Shaping a nanobody against an Achromobacter Hpt domain

The target, an Hpt domain-containing protein from Achromobacter marplatensis: MPHDPKVPQRGGEASRRADPGPAVPASLRRLFLDTMSSDVATLEQSLAQRDGQAAQLMLHRIRGALAMVKLTEILTRVDAFDTQVRRDGWNEHAFRMASRLMLELRAFLVQV

The starting nanobody: EVQLVESGGGLVQAGGSLRLSCVASGIGADLDFMAWYRQPPGNERDWVATIFRTTTSYADSVKGRFTVSRDNAKNTLYLQMNSLEPEDTATYYCWDFYRDIWGQGTLVTVSS

A model of the two together, with the target as the first chain:
């Protein structure tokens, strides 16, 4: 029985919004945040409905936005998850792994 | 740390009903995105139902018989199980989507 509890540590580091400044022009920052927040919320709803096809579409949109702003660490995790799901399908493992990804996406959006 | 504790399992005859509870406790506990899973004897854990805000979803095998709900004032998630069948025999677990934590489980045995 895999009962290893994993407690995410909130970063106490005041590293802030790693300023996405040159990668996201200041004039477009609000549009980026509004669009990403909407897409992440839609992904949450798709996961709650167990709708893998809708979730895949939103994941694709999120990947594209992250690539445009060159947020390498979170993009790498989104790409790895996308690769796994495309290979193995939206099985139970995929839906459970999505919880970690959604936590990271939400934390990123708070910091932008 | 957040902890989940299931209760309400027991022995019931086919056609009967049970209500399971999952109480969340600890700093930061909430029940925004939760699921029920079950593990039949000798088998893997299977998804049963999900609740996210007002959205609920169910595995085909339990639709119309099981209802997931929650009481945020009590930090308690419920699974109402009606018209129980011997195939519903399993240990039932609640799962917190964002925290990726499980309860210890409560055994339901449905006799024919």
């Amino acid at each position: 029985m895999p009962h290893d509890p994993k407690v995410p540590q909130r970063g106490g580091e005041a590293s802030r919004r790693a300023d996405p400044g040159p990668a996201v022009p200041a004039s477009l920052r609000r549009l980026f945040l509004d669009t990403m927040s909407s897409d992440v919320a839609t992904l949450e709803q798709s996961l709650a409905q167990r709708d893998g096809q809708a979730a895949q579409l939103m994941l694709h949109r999120i990947r594209g936005a992250l690539a445009m702003v060159k947020l390498t660490e979170i993009l790498t995790r989104v790409d790895a998850f996308d690769t796994q799901v495309r290979r193995d399908g939206w099985n139970e493992h995929a839906f459970r792994m999505a919880s970690r990804l959604m936590l990271e996406l939400r934390a990123f959006l708070v910091q932008v | 740390e957040v902890q989940l504790v299931e209760s309400g399992g027991g022995l019931v005859q086919a056609g009967g009903s049970l209500r399971l509870s999952c109480v969340a406790s600890g700093i930061g506990a909430d029940l925004d995105f939760m699921a029920w899973y079950r593990q039949p004897p000798g088998n893997e854990r299977d998804w049963v139902a999900t609740i996210f805000r007002t959205t609920t979803s169910y595995a085909d095998s339990v639709k119309g018989r099981f209802t997931v709900s929650r009481d945020n004032a009590k930090n308690t998630l419920y699974l109402q199980m009606n018209s129980l069948e011997p195939e519903d025999t399993a240990t039932y677990y609640c799962w917190d989507f964002y925290r990726d934590i499980w309860g210890q489980g409560t055994l339901v045995t449905v006799s024919s």

The site spans the target's helical stretches from E44 to Q49 and E92 to R106, plus R50 in a loop. Numbering is sequential along each chain, not by an antibody scheme. All structures here are models, and every effect on binding is a prediction, not a measurement. Each variant changes the parent sequence, the best binder up to that point.

Problem: Binder F97, in CDR3, rests against target A98, S99 and M102. Does F97→I bring about stronger predicted binding than the parent's?

Solution: Yes, and this becomes the parent sequence. I97 contacts target S99, R100 and L103, and its backbone hydrogen-bonds to R100. The nanobody shifts, moving its F33 from target L47 and A48 onto E44, M102 and L103. The smaller, branched side chain probably permits closer seating on this helix.

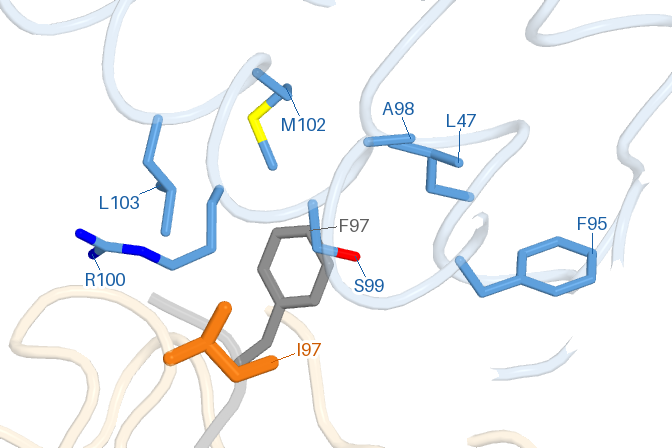
F97→I near target S99, R100, M102 and L103, with the old side chain gray, the new one orange and target residues blue. In every panel, a dashed line is a polar contact in that particular model; the text goes by what most predictions agree on, which may be fewer bonds.

Problem: Binder D30, in CDR1, has no steady contact, while T55, in CDR2, touches target A48. Does D30→S with T55→K improve predicted binding?

Solution: No, it is roughly neutral, and the parent stays. S30 also has no lasting contact, and K55 only grazes target Q45 and A48, suggesting neither position carries much load.

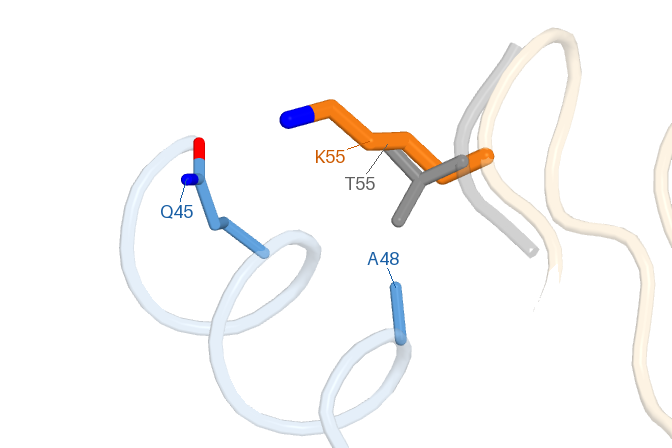
T55→K near target Q45 and A48.

Problem: Does T55→N alone, replacing the threonine against target A48, undermine the parent's modeled binding?

Solution: No, it keeps pace, without displacing the parent. N55 preserves the A48 contact, so a similarly sized polar residue seems to serve equally.

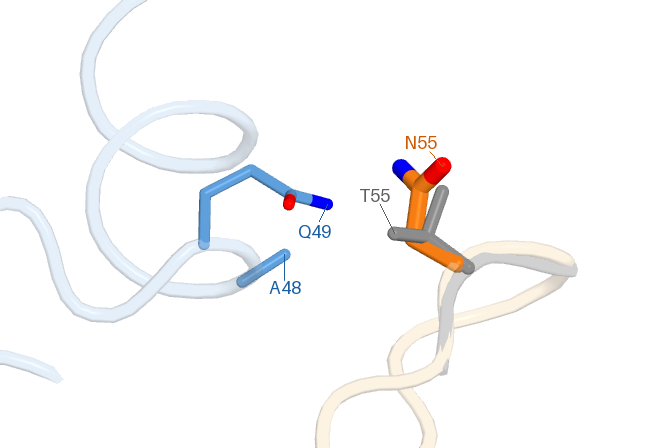
T55→N near target A48 and Q49, with the old binder laid onto the new pose.

Problem: Binder F52, in CDR2, packs against target L47, A48 and M102. Claim: the F52→Y variant and the parent are predicted to bind about equally. True or false?

Solution: False; the variant is predicted to bind worse. Y52 hydrogen-bonds to target E44 and contacts Q45 and A48, leaving L47 and M102. The pose shifts, and binder R53 loses its salt bridge to E44. The hydroxyl likely draws the ring off its hydrophobic patch.

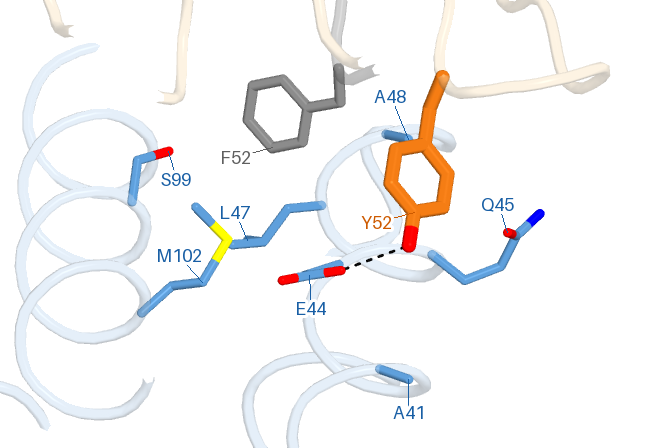
F52→Y near target E44, Q45, L47, A48 and M102.

Problem: Binder F33, in CDR1, covers target E44, M102 and L103, and F52 covers L47, A48 and M102. Is it correct that F33→D with F52→I outperforms the parent in modeled binding?

Solution: Incorrect; it falls far behind, with no reliable placement on the target. Losing both rings and putting an acid near target E44 could each hurt, but the effects cannot be separated.

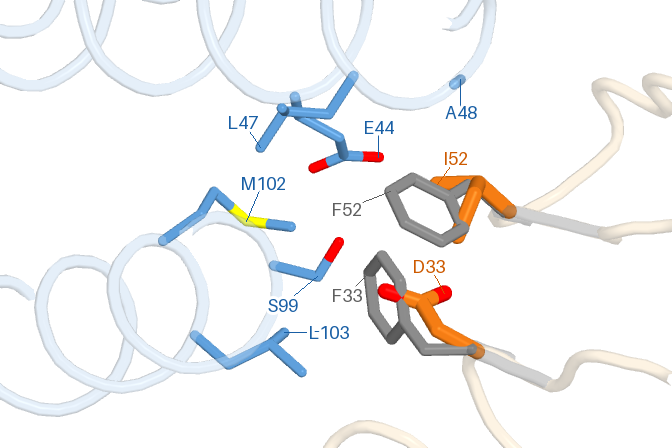
F33→D and F52→I, laid onto the parent's pose, near target E44, L47, M102 and L103.

Problem: Binder S57, in CDR2, hydrogen-bonds to the backbone of target A48. Statement: S57→E would impair predicted recognition. True?

Solution: True, severely. The model finds no convincing arrangement. A long, charged side chain may fit poorly so near the target backbone.

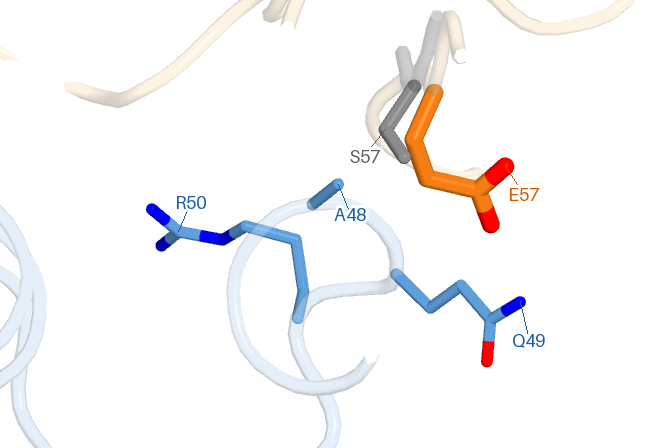
S57→E near target A48, Q49 and R50.

Problem: Binder I97 sits against target S99, R100 and L103. Does I97→R bring about stronger predicted binding?

Solution: No, predicted binding weakens sharply and the pose becomes uncertain. Arginine plausibly crowds this spot and repels target R96 and R100.

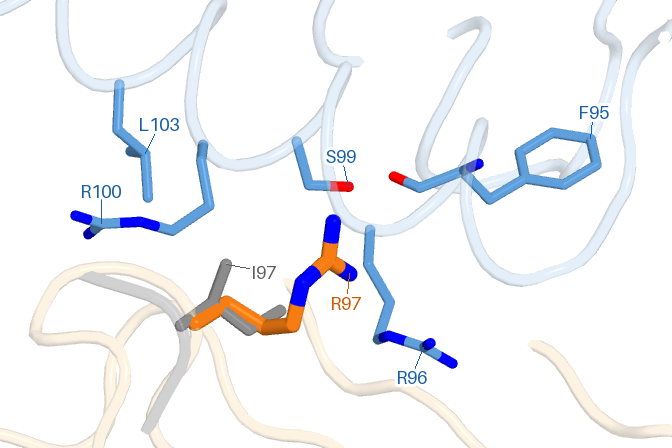
I97→R, laid onto the parent's pose, near target R96, S99, R100 and L103.

Problem: Binder T50, in CDR2, brushes target R50, and I97 contacts S99, R100 and L103. Does T50→Q with I97→E improve predicted binding?

Solution: No, it makes it far worse. Q50 hydrogen-bonds to target R50 and the L47 and A48 backbone, and E97 to S99. However, position 97 leaves target L103, and binder F33 and F52 leave M102. The polar gains apparently fail to repay the lost hydrophobic packing, though neither change is isolated.

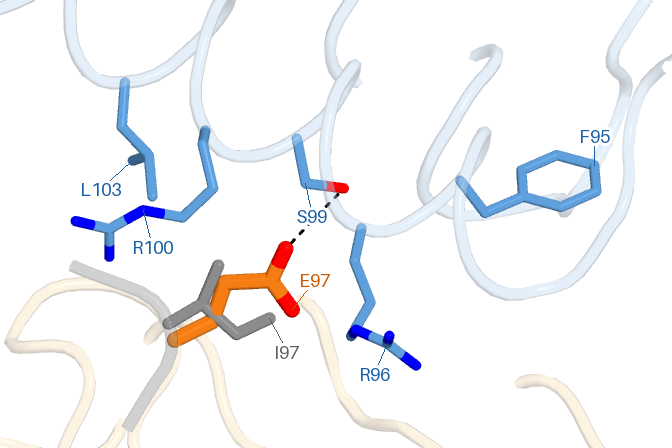
I97→E near target S99, R100 and L103.

Problem: Binder F52 contacts target L47, A48 and M102, and T55 touches A48. Does F52→W with T55→V undermine the parent's modeled binding?

Solution: Yes, badly, leaving no dependable pose. Since position 55 has tolerated other residues, the bulky tryptophan is the likelier cause, though this is unproven.

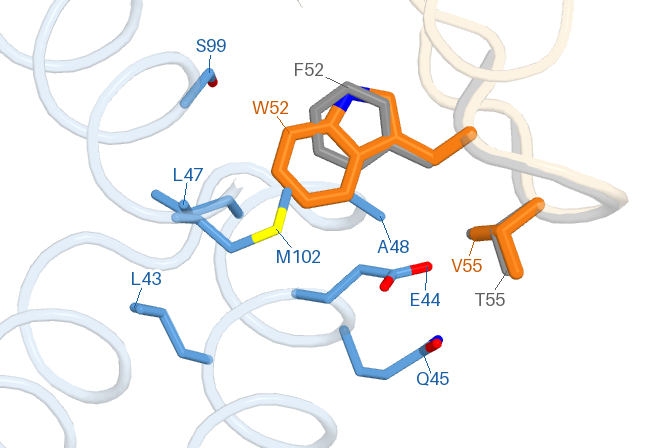
F52→W and T55→V, laid onto the parent's pose, near target L47, A48 and M102.

Problem: Binder F52 covers target L47, A48 and M102, while Y98, in CDR3, touches L103 and hydrogen-bonds through its backbone to R100. Claim: F52→N with Y98→K leaves predicted binding about equal. True or false?

Solution: False; the variant fares far worse and cannot be placed with confidence. Either lost hydrophobic cover or a positive charge near target R100 could be responsible.

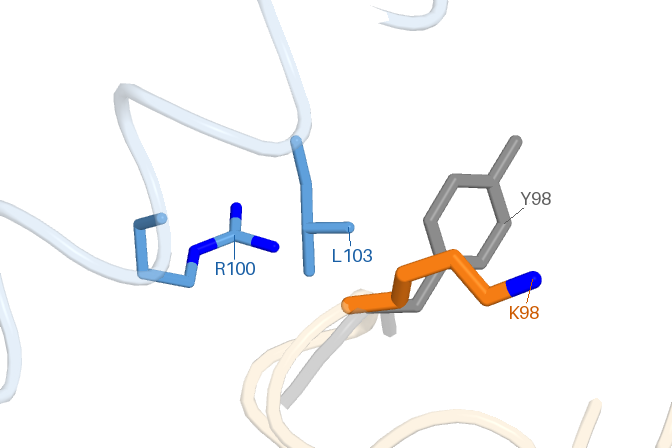
Y98→K, laid onto the parent's pose, near target R100 and L103.

Problem: Binder R53, in CDR2, forms a salt bridge with target E44 but lies near the like-charged R106. Is it correct that R53→N outperforms the parent in modeled binding?

Solution: Incorrect; it underperforms by a wide margin. N53 offers E44 only a neutral hydrogen bond, and binder I97 loses its packing against target R100. The salt bridge appears to outweigh any repulsion from R106.

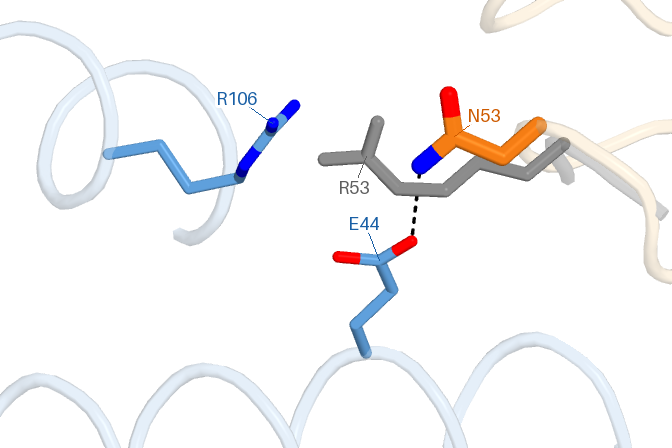
R53→N near target E44 and R106.

Problem: Binder F33 contacts target E44, M102 and L103, and T55 touches A48. Statement: F33→Y with T55→W would impair predicted recognition. True?

Solution: Not true; it stays steady, and the parent remains. Y33 keeps the ring's contacts and adds a hydrogen bond to target E44, while W55 lies against Q45 and A48. The contacts do not explain why these additions bring no gain.

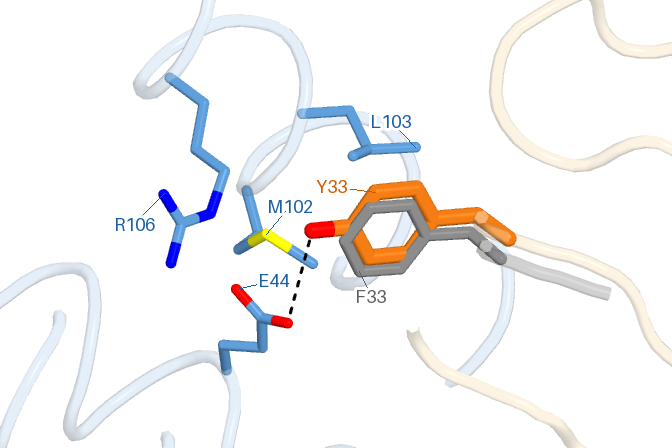
F33→Y near target E44, M102, L103 and R106.

Problem: Binder D30 has no steady partner, and I97 contacts target S99, R100 and L103. Does D30→S with I97→F bring about stronger predicted binding?

Solution: No, predicted binding weakens. F97 returns to target S99 and M102, and binder F33 slides off M102 and L103 onto L47 and A48. S30 still has no steady partner, so the restored ring probably drives this retreat toward the starting pose.

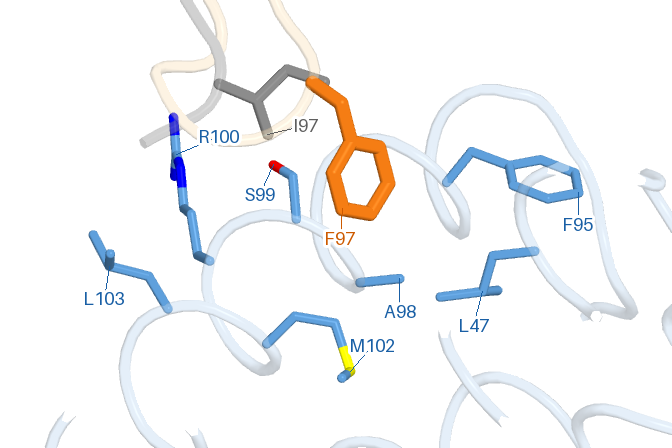
I97→F near target S99, R100, M102 and L103.

Problem: Binder T54, in CDR2, makes no lasting contact, while I97 packs against target S99, R100 and L103. Does T54→G with I97→F improve predicted binding?

Solution: No, it makes it far worse. F97 meets target L47, A98, S99 and M102, and binder F33 again leaves M102 and L103. G54 has no steady contact; a looser loop might explain the steeper decline.

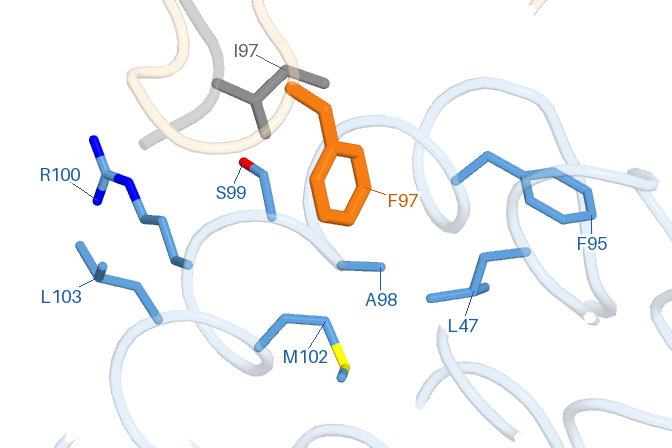
I97→F near target L47, A98, S99 and M102.

Problem: Binder F52 contacts target L47, A48 and M102, and R53 pairs with E44. Does F52→L with R53→K undermine the parent's modeled binding?

Solution: Yes, heavily, and no trustworthy pose emerges. Hydrophobicity and charge are conserved, so shape probably matters at one or both positions.

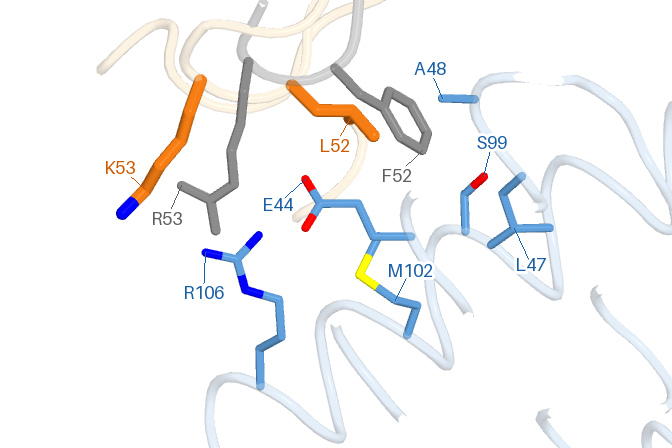
F52→L and R53→K, laid onto the parent's pose, near target E44, L47, A48 and M102.

Problem: Binder F33 contacts target E44, M102 and L103, while Y98 touches L103 and bonds through its backbone to R100. Claim: F33→Y with Y98→T leaves predicted binding about equal. True or false?

Solution: False; the variant is predicted to bind better and becomes the parent sequence. Y33 retains its packing and hydrogen-bonds to target E44. T98 gives up L103 but keeps the backbone bond to R100. A ring at 98 thus seems dispensable, though neither change can take sole credit.

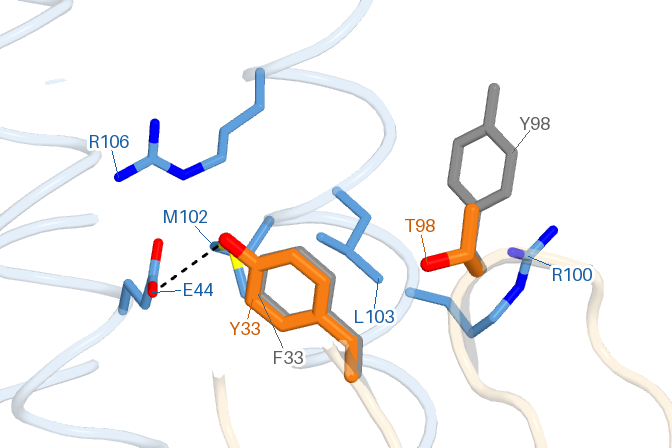
F33→Y and Y98→T near target E44, R100, M102 and L103, with the old binder laid onto the new pose.

Problem: Binder S57 hydrogen-bonds to the backbone of target A48, and I97 contacts S99, R100 and L103. Is it correct that S57→G with I97→V outperforms the parent in modeled binding?

Solution: Correct, and both changes are kept. G57 merely skims target A48 and Q49, while V97 preserves isoleucine's contacts. Binder Y33 gains a hydrogen bond to target R106, T50 meets A48, and F52 reaches S99. Smaller residues may let the surfaces settle closer, but their separate contributions are unknown.

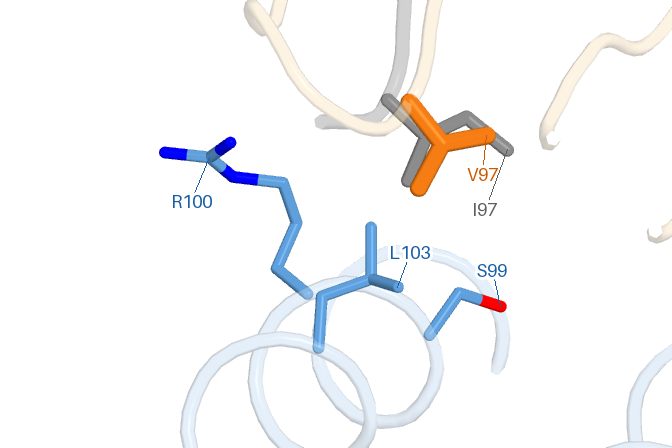
I97→V near target S99, R100 and L103.

The best design carries F33→Y, S57→G, F97→V and Y98→T, and is predicted to bind far better than the start, with a confidently modeled interface: EVQLVESGGGLVQAGGSLRLSCVASGIGADLDYMAWYRQPPGNERDWVATIFRTTTGYADSVKGRFTVSRDNAKNTLYLQMNSLEPEDTATYYCWDVTRDIWGQGTLVTVSS

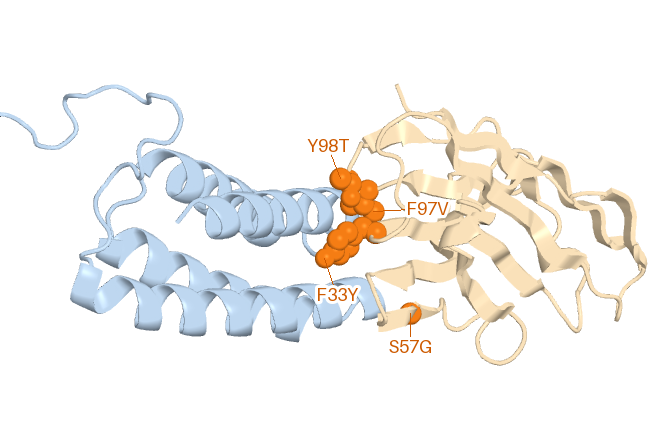
The final complex, with the target pale blue, the binder pale orange and side chains differing from the start as orange spheres.

The predictions favor aromatic cover over the target's L47, A48, M102 and L103. Binder position 52 does best as phenylalanine, and 33 suits phenylalanine or tyrosine, whose hydroxyl can reach target E44 and R106. Arginine at 53 pairs with target E44. Position 97 favors valine or isoleucine against target L103, with the backbone at 97 and 98 bonding to target R100. In the framework, binder Y37 meets target E92, W47 meets R50 and W102 meets R96, though none is varied here.

Small residues suit binder positions 57 and 98, while 30 and 55 appear tolerant. The models argue against replacing F52 or R53, putting a ring or charge at 97, placing glutamate at 57, or trading hydrophobic packing for extra hydrogen bonds.